Mutating an antibody Fv against an integrase DNA-binding domain

The target was an integrase DNA-binding domain-containing protein from an unclassified Pseudovibrio, possibly a single domain of it.

Target sequence: MATRLTNSDLKNFKYEGKRIRLSDSVEEGLLVTVGAKTKTFSVYVKVAGQRLYETLGYFPELSVDEAREKVRKMKKTLCAKG

Starting Fv, numbered sequentially along each chain: VH: QVQLQESGPGLVKPSETLSLTCTVSGGSISTFLIEWGWIRQPPGKGLEWIGSIDFDGRTDYNPSLKSRVTISVDTSKNQFSLKMNSMTAADTAVYYCARDGIPFKEGRRLILTSSFGYWGQGTLVTVSS VL: QSALTQPPSVSGAPGQRVAISCTGSSANIGGGYPVHWYQQLPRTAPKLLIYGGNKSPSGVPDRFSGSQSGTSASLVITGLQPEDEADYFCQSYDSSLKSLVFGTGTKVTVL

Predicted complex (target, then binder):
């Protein structure tokens, strides 16, 4: 289920013994995985009949807005090639 | 080991709706990055992709069929389903459910091919009066 | 008109090499979309043999290999065995149809 990601929610998100994956409702394809030690941004996109997955970086070193921008740039690059 | 099994009626009347269910065992329907698909094969003929549903519930359909096809997931039963409206004799085929194939890495990027690595045994659906 | 065309049949004696072509267009193979290959034994579901143009799943014999170049792809079977007698289908994505597409199919007969 997609939800609007915020830096505040990620900062306060408590790991409860199980990895949780959140999908951003603002930037389609942006994911965050909350684990015991890290909160990892990644991207999953389907462009031109291909599906791509890539790790983008970690919260809080990478903010939600910075992660969204990386996804937008990746999507533009994939569309220009295809 | 992931296994898929189709179930549903083998006979459908013209103009009615086909409903098929694929039961998945040996793995979770919600497995991250995995897509699940429906493919059909008229007797003695080739294969046609109907549509797919991914781990987040997003669907993608063959545009020639899209207006009458719905694919859905029931995570509590570990199943995904096909509904196809307005059936005609041309829709008589063996219907397969399948799971997508094998990813490979290119640098930091994981490429998830749209191939099908696991298939059900198939179920014949005949459209007849 | 099929987006991916294959010869209807090919044949070879045990131990021989056979090749199956999959001919597409700039909308599919020529656009850089990978080709996958399936074996379908009589009255069974297809089995993935080659994916991503030239990659083999675990458990597929080394005698099966794939390649693609330009607008075409090829599946090669070396050391042909009686159990290789089956139908073979290629598969790719077609950007004009916006759909996954399968080839017309090739029956391999072992003489």
């Amino acid at each position: 289920m997609a939800t609007r990601l915020t830096n505040s929610d990620l900062k306060n998100f408590k790991y409860e013994g199980k990895r949780i994956r959140l999908s951003d409702s603002v930037e389609e394809g942006l994911l965050v995985t909350v684990g015991a030690k890290t909160k990892t941004f990644s991207v999953y996109v389907k462009v031109a009949g291909q599906r791509l997955y890539e790790t983008l970086g970690y919260f809080p070193e990478l903010s939600v807005d910075e992660a969204r921008e990386k996804v937008r740039k990746m999507k533009k690059t994939l569309c220009a090639k295809g | 080991q992931v296994q898929l099994q189709e179930s549903g009626p083998g006979l459908v009347k013209p103009s009615e709706t086909l409903s098929l269910t694929c039961t998945v065992s040996g793995g979770s329907i919600s497995t991250f990055l995995i897509e699940w698909g429906w493919i059909r094969q008229p007797p003695g003929k080739g294969l046609e992709w109907i549509g797919s549903i991914d781990f987040d519930g997003r669907t993608d359909y063959n545009p020639s069929l899209k207006s009458r096809v719905t694919i859905s997931v029931d995570t509590s039963k570990n199943q995904f389903s096909l509904k196809m409206n307005s059936m005609t004799a041309a829709d008589t085929a063996v219907y397969y459910c399948a799971r997508d194939g094998i990813p490979f890495k290119e640098g930091r990027r994981l490429i998830l091919t749209s191939s099908f690595g696991y298939w059900g045994q198939g179920t014949l659906v005949t459209v007849s009066s | 008109q099929s987006a991916l065309t294959q010869p209807p049949s090919v044949s070879g004696a045990p131990g021989q090499r056979v090749a199956i072509s999959c001919t597409g267009s700039s909308a599919n193979i020529g656009g850089g979309y990978p080709v996958h290959w399936y074996q379908q034994l009589p009255r069974t579901a297809p089995k993935l043999l080659i994916y991503g143009g030239n990659k083999s799943p675990s458990g597929v014999p080394d005698r099966f290999s794939g390649s693609q170049s330009g607008t075409s792809a090829s599946l090669v079977i070396t050391g042909l065995q009686p159990e290789d007698e089956a139908d073979y289908f290629c598969q790719s994505y077609d950007s004009s149809l916006k759909s996954l597409v399968f080839g017309t199919g090739t029956k391999v007969t072992v003489l």

All structures and binding effects described here were inferred by computation rather than observed.

The first variant, VH L33F/I111R with VL Y33D, was predicted to perform worse than the starting design, which remained the incumbent. VH Leu33 had rested against target Tyr44 and Tyr53, VH Ile111 against target Leu52, and VL Tyr33 against target Ala48. Placing charges at two nonpolar contacts may have been costly, but the variant could not be positioned reliably.

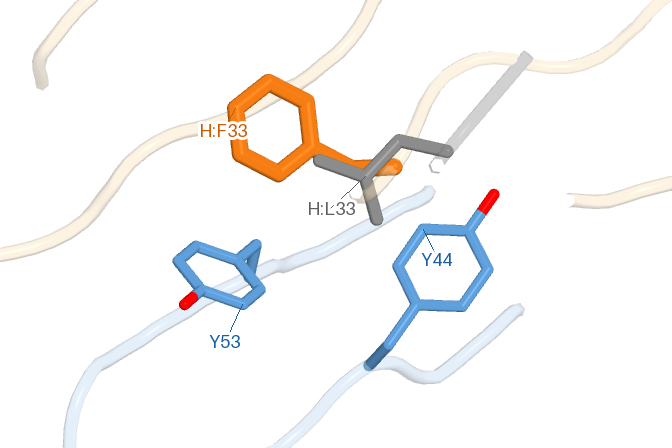
VH L33F beside target Tyr44 and Tyr53, with the old side chain gray, the new one orange and target residues blue. In every panel, a dashed line is a polar contact in that particular model; the description keeps to bonds found in a majority of the models.

The VH F32I/L33W/D100Y/R108H variant probably bound far worse, according to the model. VH Phe32 had lain against target Arg21, Leu31 and Tyr53, while VH Asp100 formed a salt bridge with target Arg51. Tyrosine cannot supply that charge, though without a dependable structure no single mutation could be blamed.

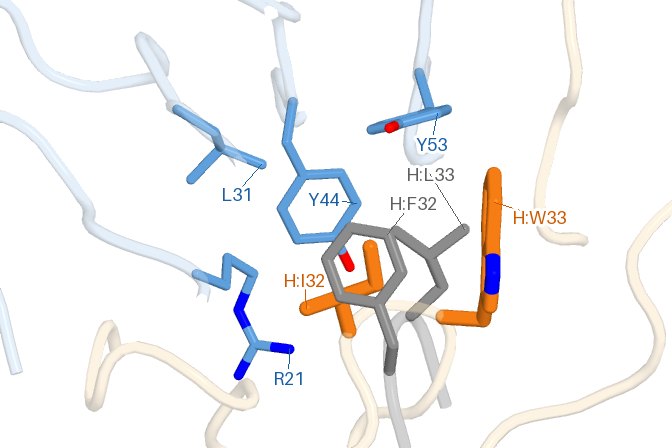
VH F32I/L33W near target Arg21, Leu31, Tyr44 and Tyr53.

Carrying VH L33V/E35Y/S114K, the binder was greatly impaired in predicted binding, and its placement was again uncertain. VH Glu35 had paired with target Lys46 and Arg51. Removing this acid while adding a lysine near the same arginine plausibly turned attraction into repulsion.

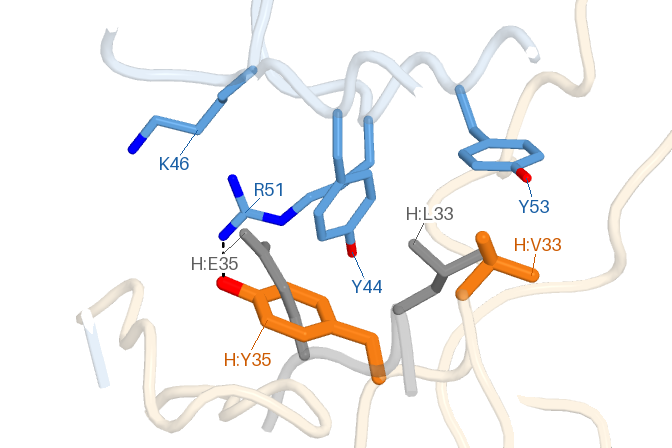
VH L33V/E35Y near target Tyr44, Lys46, Arg51 and Tyr53.

With VH F32L/L110H, the binder was expected to bind more avidly, and it became the incumbent. VH Leu32 kept target Arg21 and Tyr53 but lost Leu31, which VH Phe55 now reached. VH His110 preserved both the packing and the main-chain hydrogen bond with target Tyr53. New contacts formed at target Tyr44 while others disappeared, leaving the source of the gain unclear.

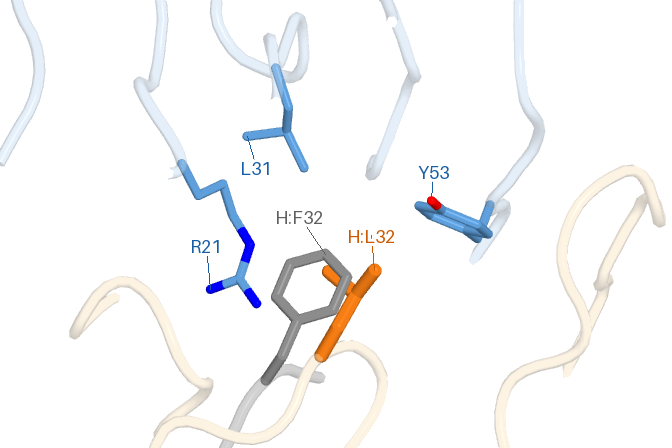
VH F32L beside target Arg21, Leu31 and Tyr53.

The VL Y33H/Y93R form was computed to perform worse than the incumbent. VL Tyr33 had hydrogen-bonded to the backbone of target Ala48, which histidine only grazed, and VL Arg93 kept target Gly49 but lost Ala48. A salt bridge from VH Asp60 to target Lys46 also vanished. An added cation may have suited this basic region poorly.

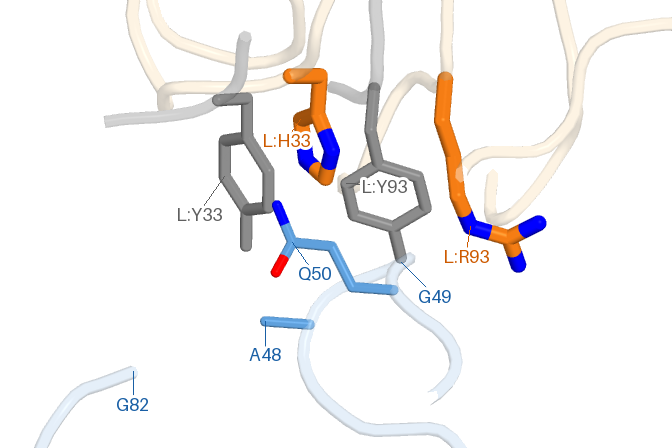
VL Y33H/Y93R near target Ala48, Gly49 and Gln50.

The VH L32F/R58K variant with VL Y93E probably bound better in the model, and it replaced the incumbent. The restored VH Phe32 touched the same residues as leucine. VH Arg58 had bonded to target Glu28 and the Tyr44 backbone but sat close to the positive Lys46, whereas lysine made no lasting contact. VL Glu93 gave up most of the tyrosine's packing. Less repulsion and more negative charge may have outweighed these losses.

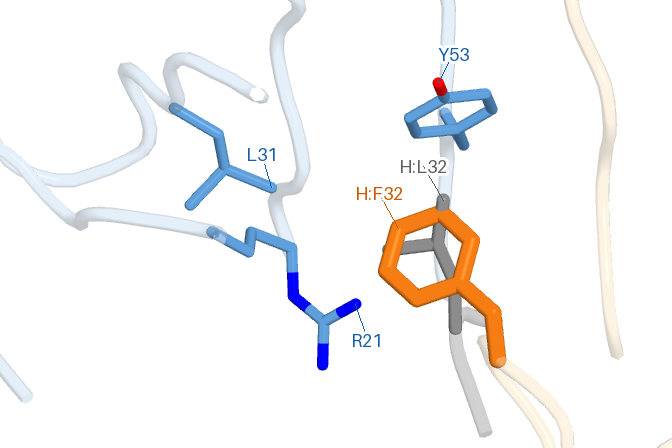
VH L32F beside target Arg21, Leu31 and Tyr53.

Carrying VH R108Y/I111E/T113K and VL P34Y, the binder was severely impaired in computed binding and had no trustworthy pose. VH Ile111 had nestled against target Gln50 and Leu52, and VL Pro34 against target Gly49 and Gln50. Glutamate is a poor partner for leucine, and the new lysine may have been repelled by target Arg51.

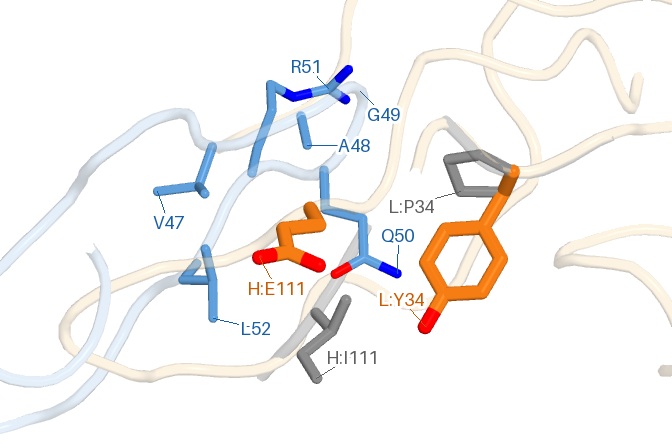
VH I111E and VL P34Y, laid onto the incumbent's pose, near target Gly49, Gln50 and Leu52.

With VH L33G/E35D/S114D, the binder was predicted to bind far less avidly. Glycine removed the side chain that met target Tyr44 and Tyr53, and aspartate shortened the acid reaching target Arg51. VH Ser114 had only brushed target Gly49 and Arg51. No reliable structure emerged to separate these effects.

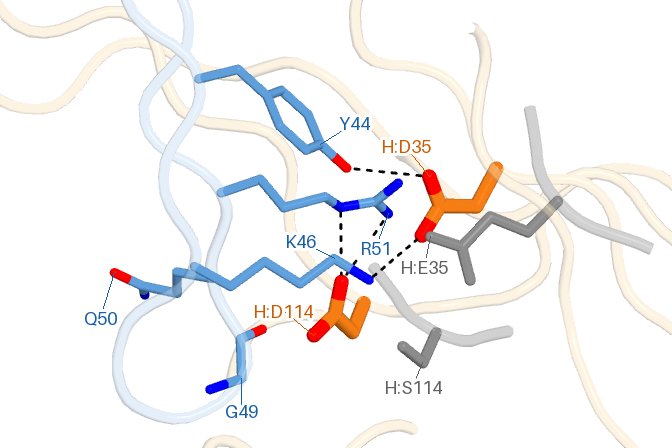
VH E35D/S114D near target Tyr44, Lys46 and Arg51.

The VH F32M/L33F/R108N form performed far worse than the incumbent in the calculations. VH Met32 retained target Arg21 but lost Tyr53. VH Phe33 reproduced the leucine's contacts, and VH Asn108 settled against target Glu54, though without arginine's complementary charge. These modest changes explained the large decline only in part.

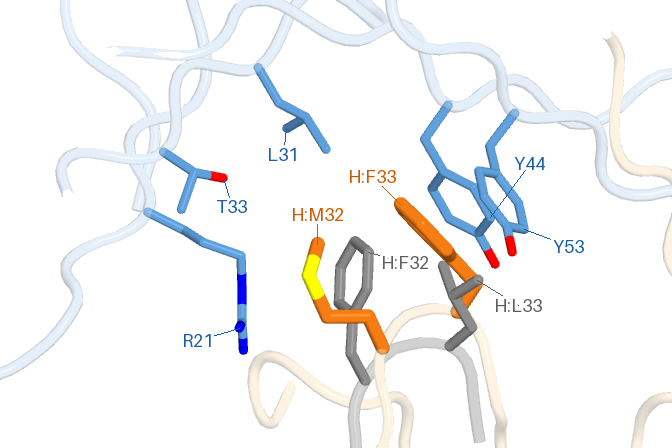
VH F32M/L33F near target Arg21, Leu31, Tyr44 and Tyr53.

The VH F32Y variant with VL Y33V/P34H probably bound much worse, as modelled. VH Tyr32 kept the phenylalanine's partners, but the smaller VL Val33 all but withdrew from target Ala48 and Gly49. VL His34 exchanged proline's packing for a hydrogen bond to target Gln50. A looser fit around this target loop was a plausible cause.

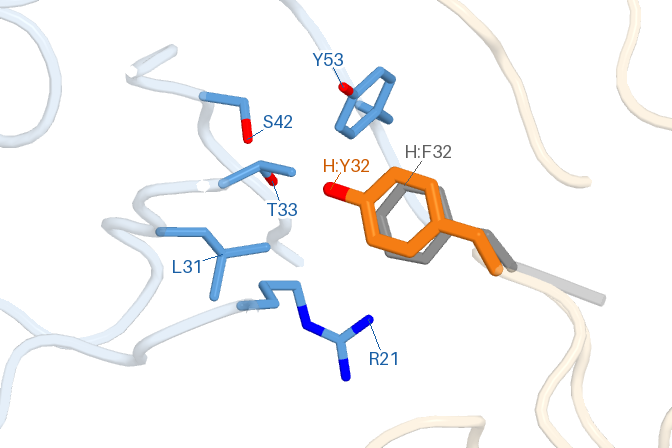
VH F32Y beside target Arg21, Leu31 and Tyr53.

Carrying VH T31G/I34T/F55Y/S114D, the binder was improved in predicted binding and became the incumbent. VH positions 31 and 34 made no persistent contact before or after, and VH Tyr55 lost most of the phenylalanine's packing on target Arg21 and Tyr44. VH Asp114, however, formed salt bridges with target Lys46 and Arg51, and VH Thr113 gained a backbone hydrogen bond to that arginine. The new acid was the likeliest contributor, although it was not tested alone. Its earlier appearance in a much poorer variant may have been masked by VH L33G/E35D.

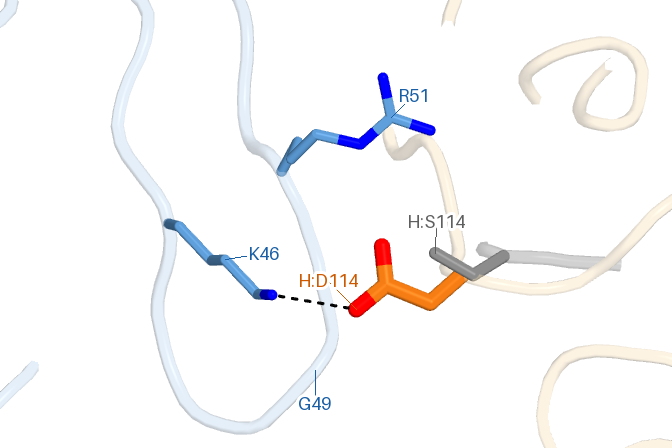
VH S114D beside target Lys46, Gly49 and Arg51.

With VH F104Y/R108K/S115A, the binder was expected to bind much less avidly. VH Tyr104 added a hydrogen bond to target Gln50, VH Lys108 lay against target Glu54 as arginine had, and VH position 115 stayed out of contact. Elsewhere, VH Phe32 lost target Leu31 and VH Thr113 lost its bond to target Arg51, hinting at a shift in fit.

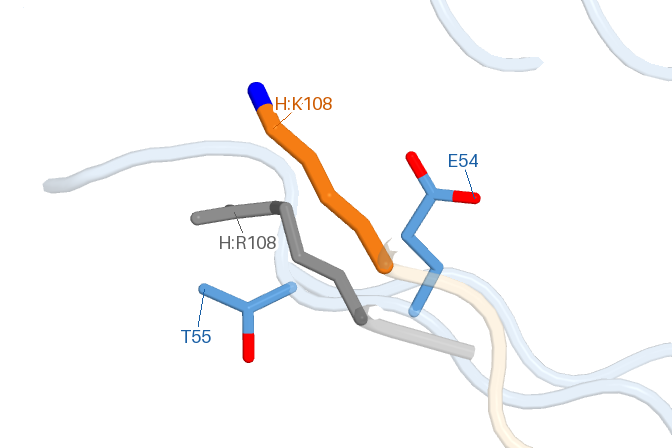
VH R108K beside target Glu54 and Thr55.

The form combining VH D56G/D114N with VL Y33W/P34R was computed to perform far worse than the incumbent. Neutral VH Asn114 hydrogen-bonded to target Arg51 but gave up the salt bridges, while VH Gly56 shed only faint contacts. VL Trp33 lost target Ala48, and VL Arg34 scarcely reached target Gln50. Both charge pairing and loop packing thus appeared to suffer.

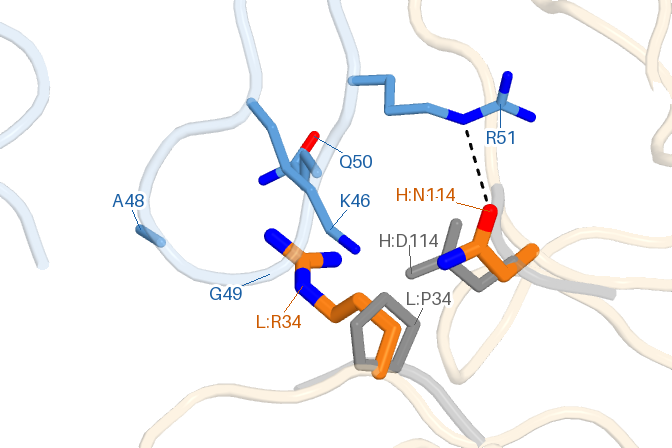
VH D114N and VL P34R near target Lys46, Gly49, Gln50 and Arg51.

The VL P34I/S56R variant probably bound worse, by prediction. VL Ile34 kept target Gln50 but lost Gly49, and VL position 56 held no contact in either form. Proline's compact ring may have fitted this loop better, although the added positive charge could also have mattered.

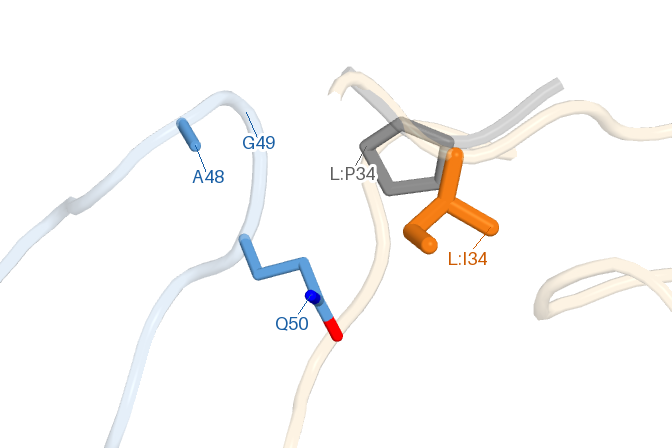
VL P34I beside target Ala48, Gly49 and Gln50.

Carrying VH Y55W/R108K, the binder was greatly impaired in modelled binding and could not be placed with confidence. VH Tyr55 had only skimmed target Leu31 and Tyr44, so its contacts offered little explanation. Lysine at VH position 108 had now appeared in two much poorer variants, suggesting that positive charge alone did not substitute for arginine.

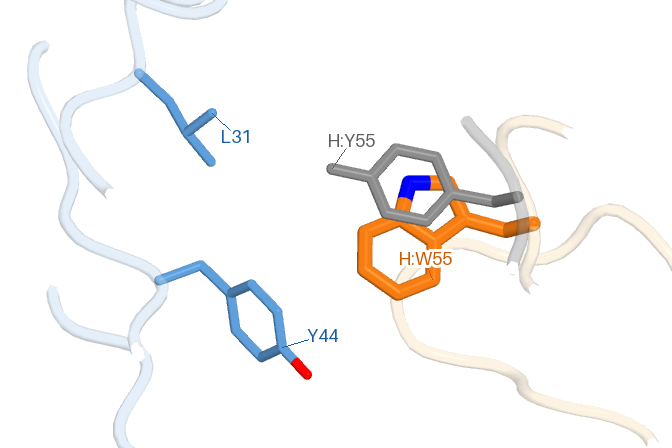
VH Y55W beside target Leu31 and Tyr44.

With VH D114L and VL P34Y, the binder was predicted to bind far less avidly. VH Leu114 leaned on target Arg51 but could not pair with its charge, and the bulky VL Tyr34 made only glancing contact with target Gln50. A salt bridge between VL Glu93 and target Lys46 was also lost, consistent with a weakened acidic cluster.

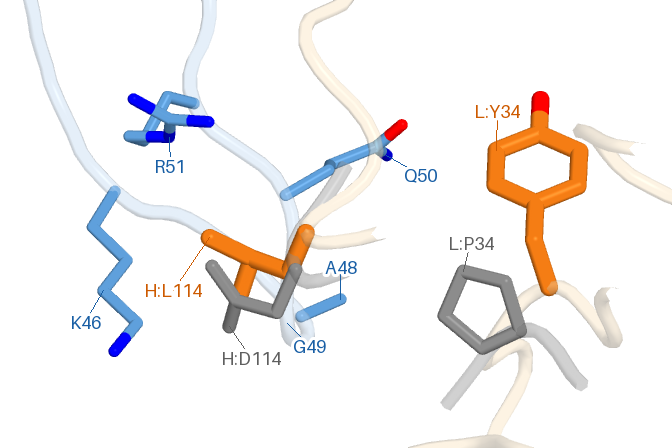
VH D114L and VL P34Y near target Lys46, Gly49, Gln50 and Arg51.

The VH Y55D/R108L form was calculated to perform far worse than the incumbent, with no dependable pose. Aspartate brought a charge near the nonpolar target Leu31, and leucine removed a cation beside target Glu54. Either mismatch could have been responsible.

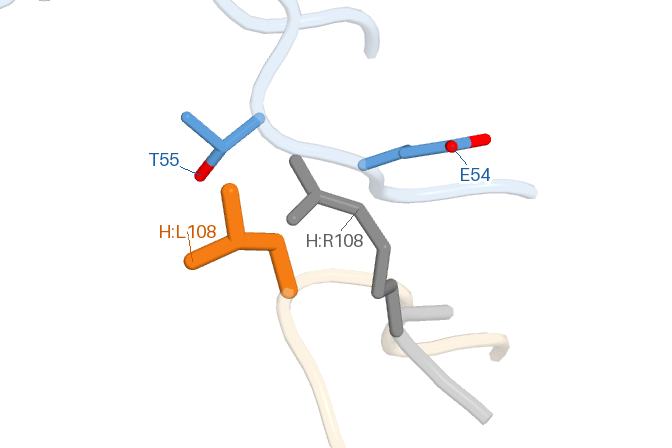
VH R108L beside target Glu54 and Thr55.

The best design overall carried VH T31G/I34T/F55Y/R58K/L110H/S114D and VL Y93E. It was predicted to bind far better than the starting Fv, with a confidently modelled interface.

Final sequence: VH: QVQLQESGPGLVKPSETLSLTCTVSGGSISGFLTEWGWIRQPPGKGLEWIGSIDYDGKTDYNPSLKSRVTISVDTSKNQFSLKMNSMTAADTAVYYCARDGIPFKEGRRHILTDSFGYWGQGTLVTVSS VL: QSALTQPPSVSGAPGQRVAISCTGSSANIGGGYPVHWYQQLPRTAPKLLIYGGNKSPSGVPDRFSGSQSGTSASLVITGLQPEDEADYFCQSEDSSLKSLVFGTGTKVTVL

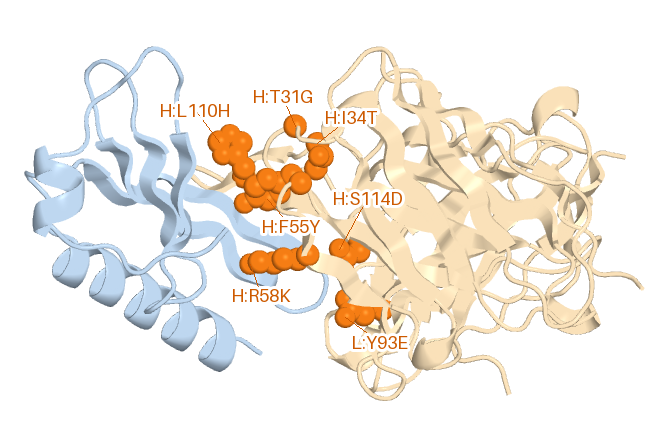
The final complex, with the target pale blue, the binder pale orange and side chains that differ from the start as orange spheres.

The predictions favored acids around target Lys46 and Arg51, supplied by VH Glu35, Asp100 and Asp114 and by VL Glu93. Target Glu54 was met by the opposite charge, with VH Arg109 forming a salt bridge and VH Arg108 packing alongside. Between them, the main chain of VH residues 110, 112 and 113 hydrogen-bonded to the target strand bearing Arg51 and Tyr53.

The favored packing came from phenylalanine or leucine at VH position 32 and from VH Leu33, which together covered target Arg21, Tyr44 and Tyr53. Nonpolar VH Ile111 lay against target Leu52, while VL Tyr33 and Pro34 fitted the target loop around Gly49.

The predictions argued against removing acids or adding cations near the target's basic pair, and against placing charges on nonpolar contacts. Every variant replacing VH Leu33, VH Arg108, VL Tyr33 or VL Pro34 also fared worse. Because mutations always came in groups, these preferences remained inferences rather than isolated effects.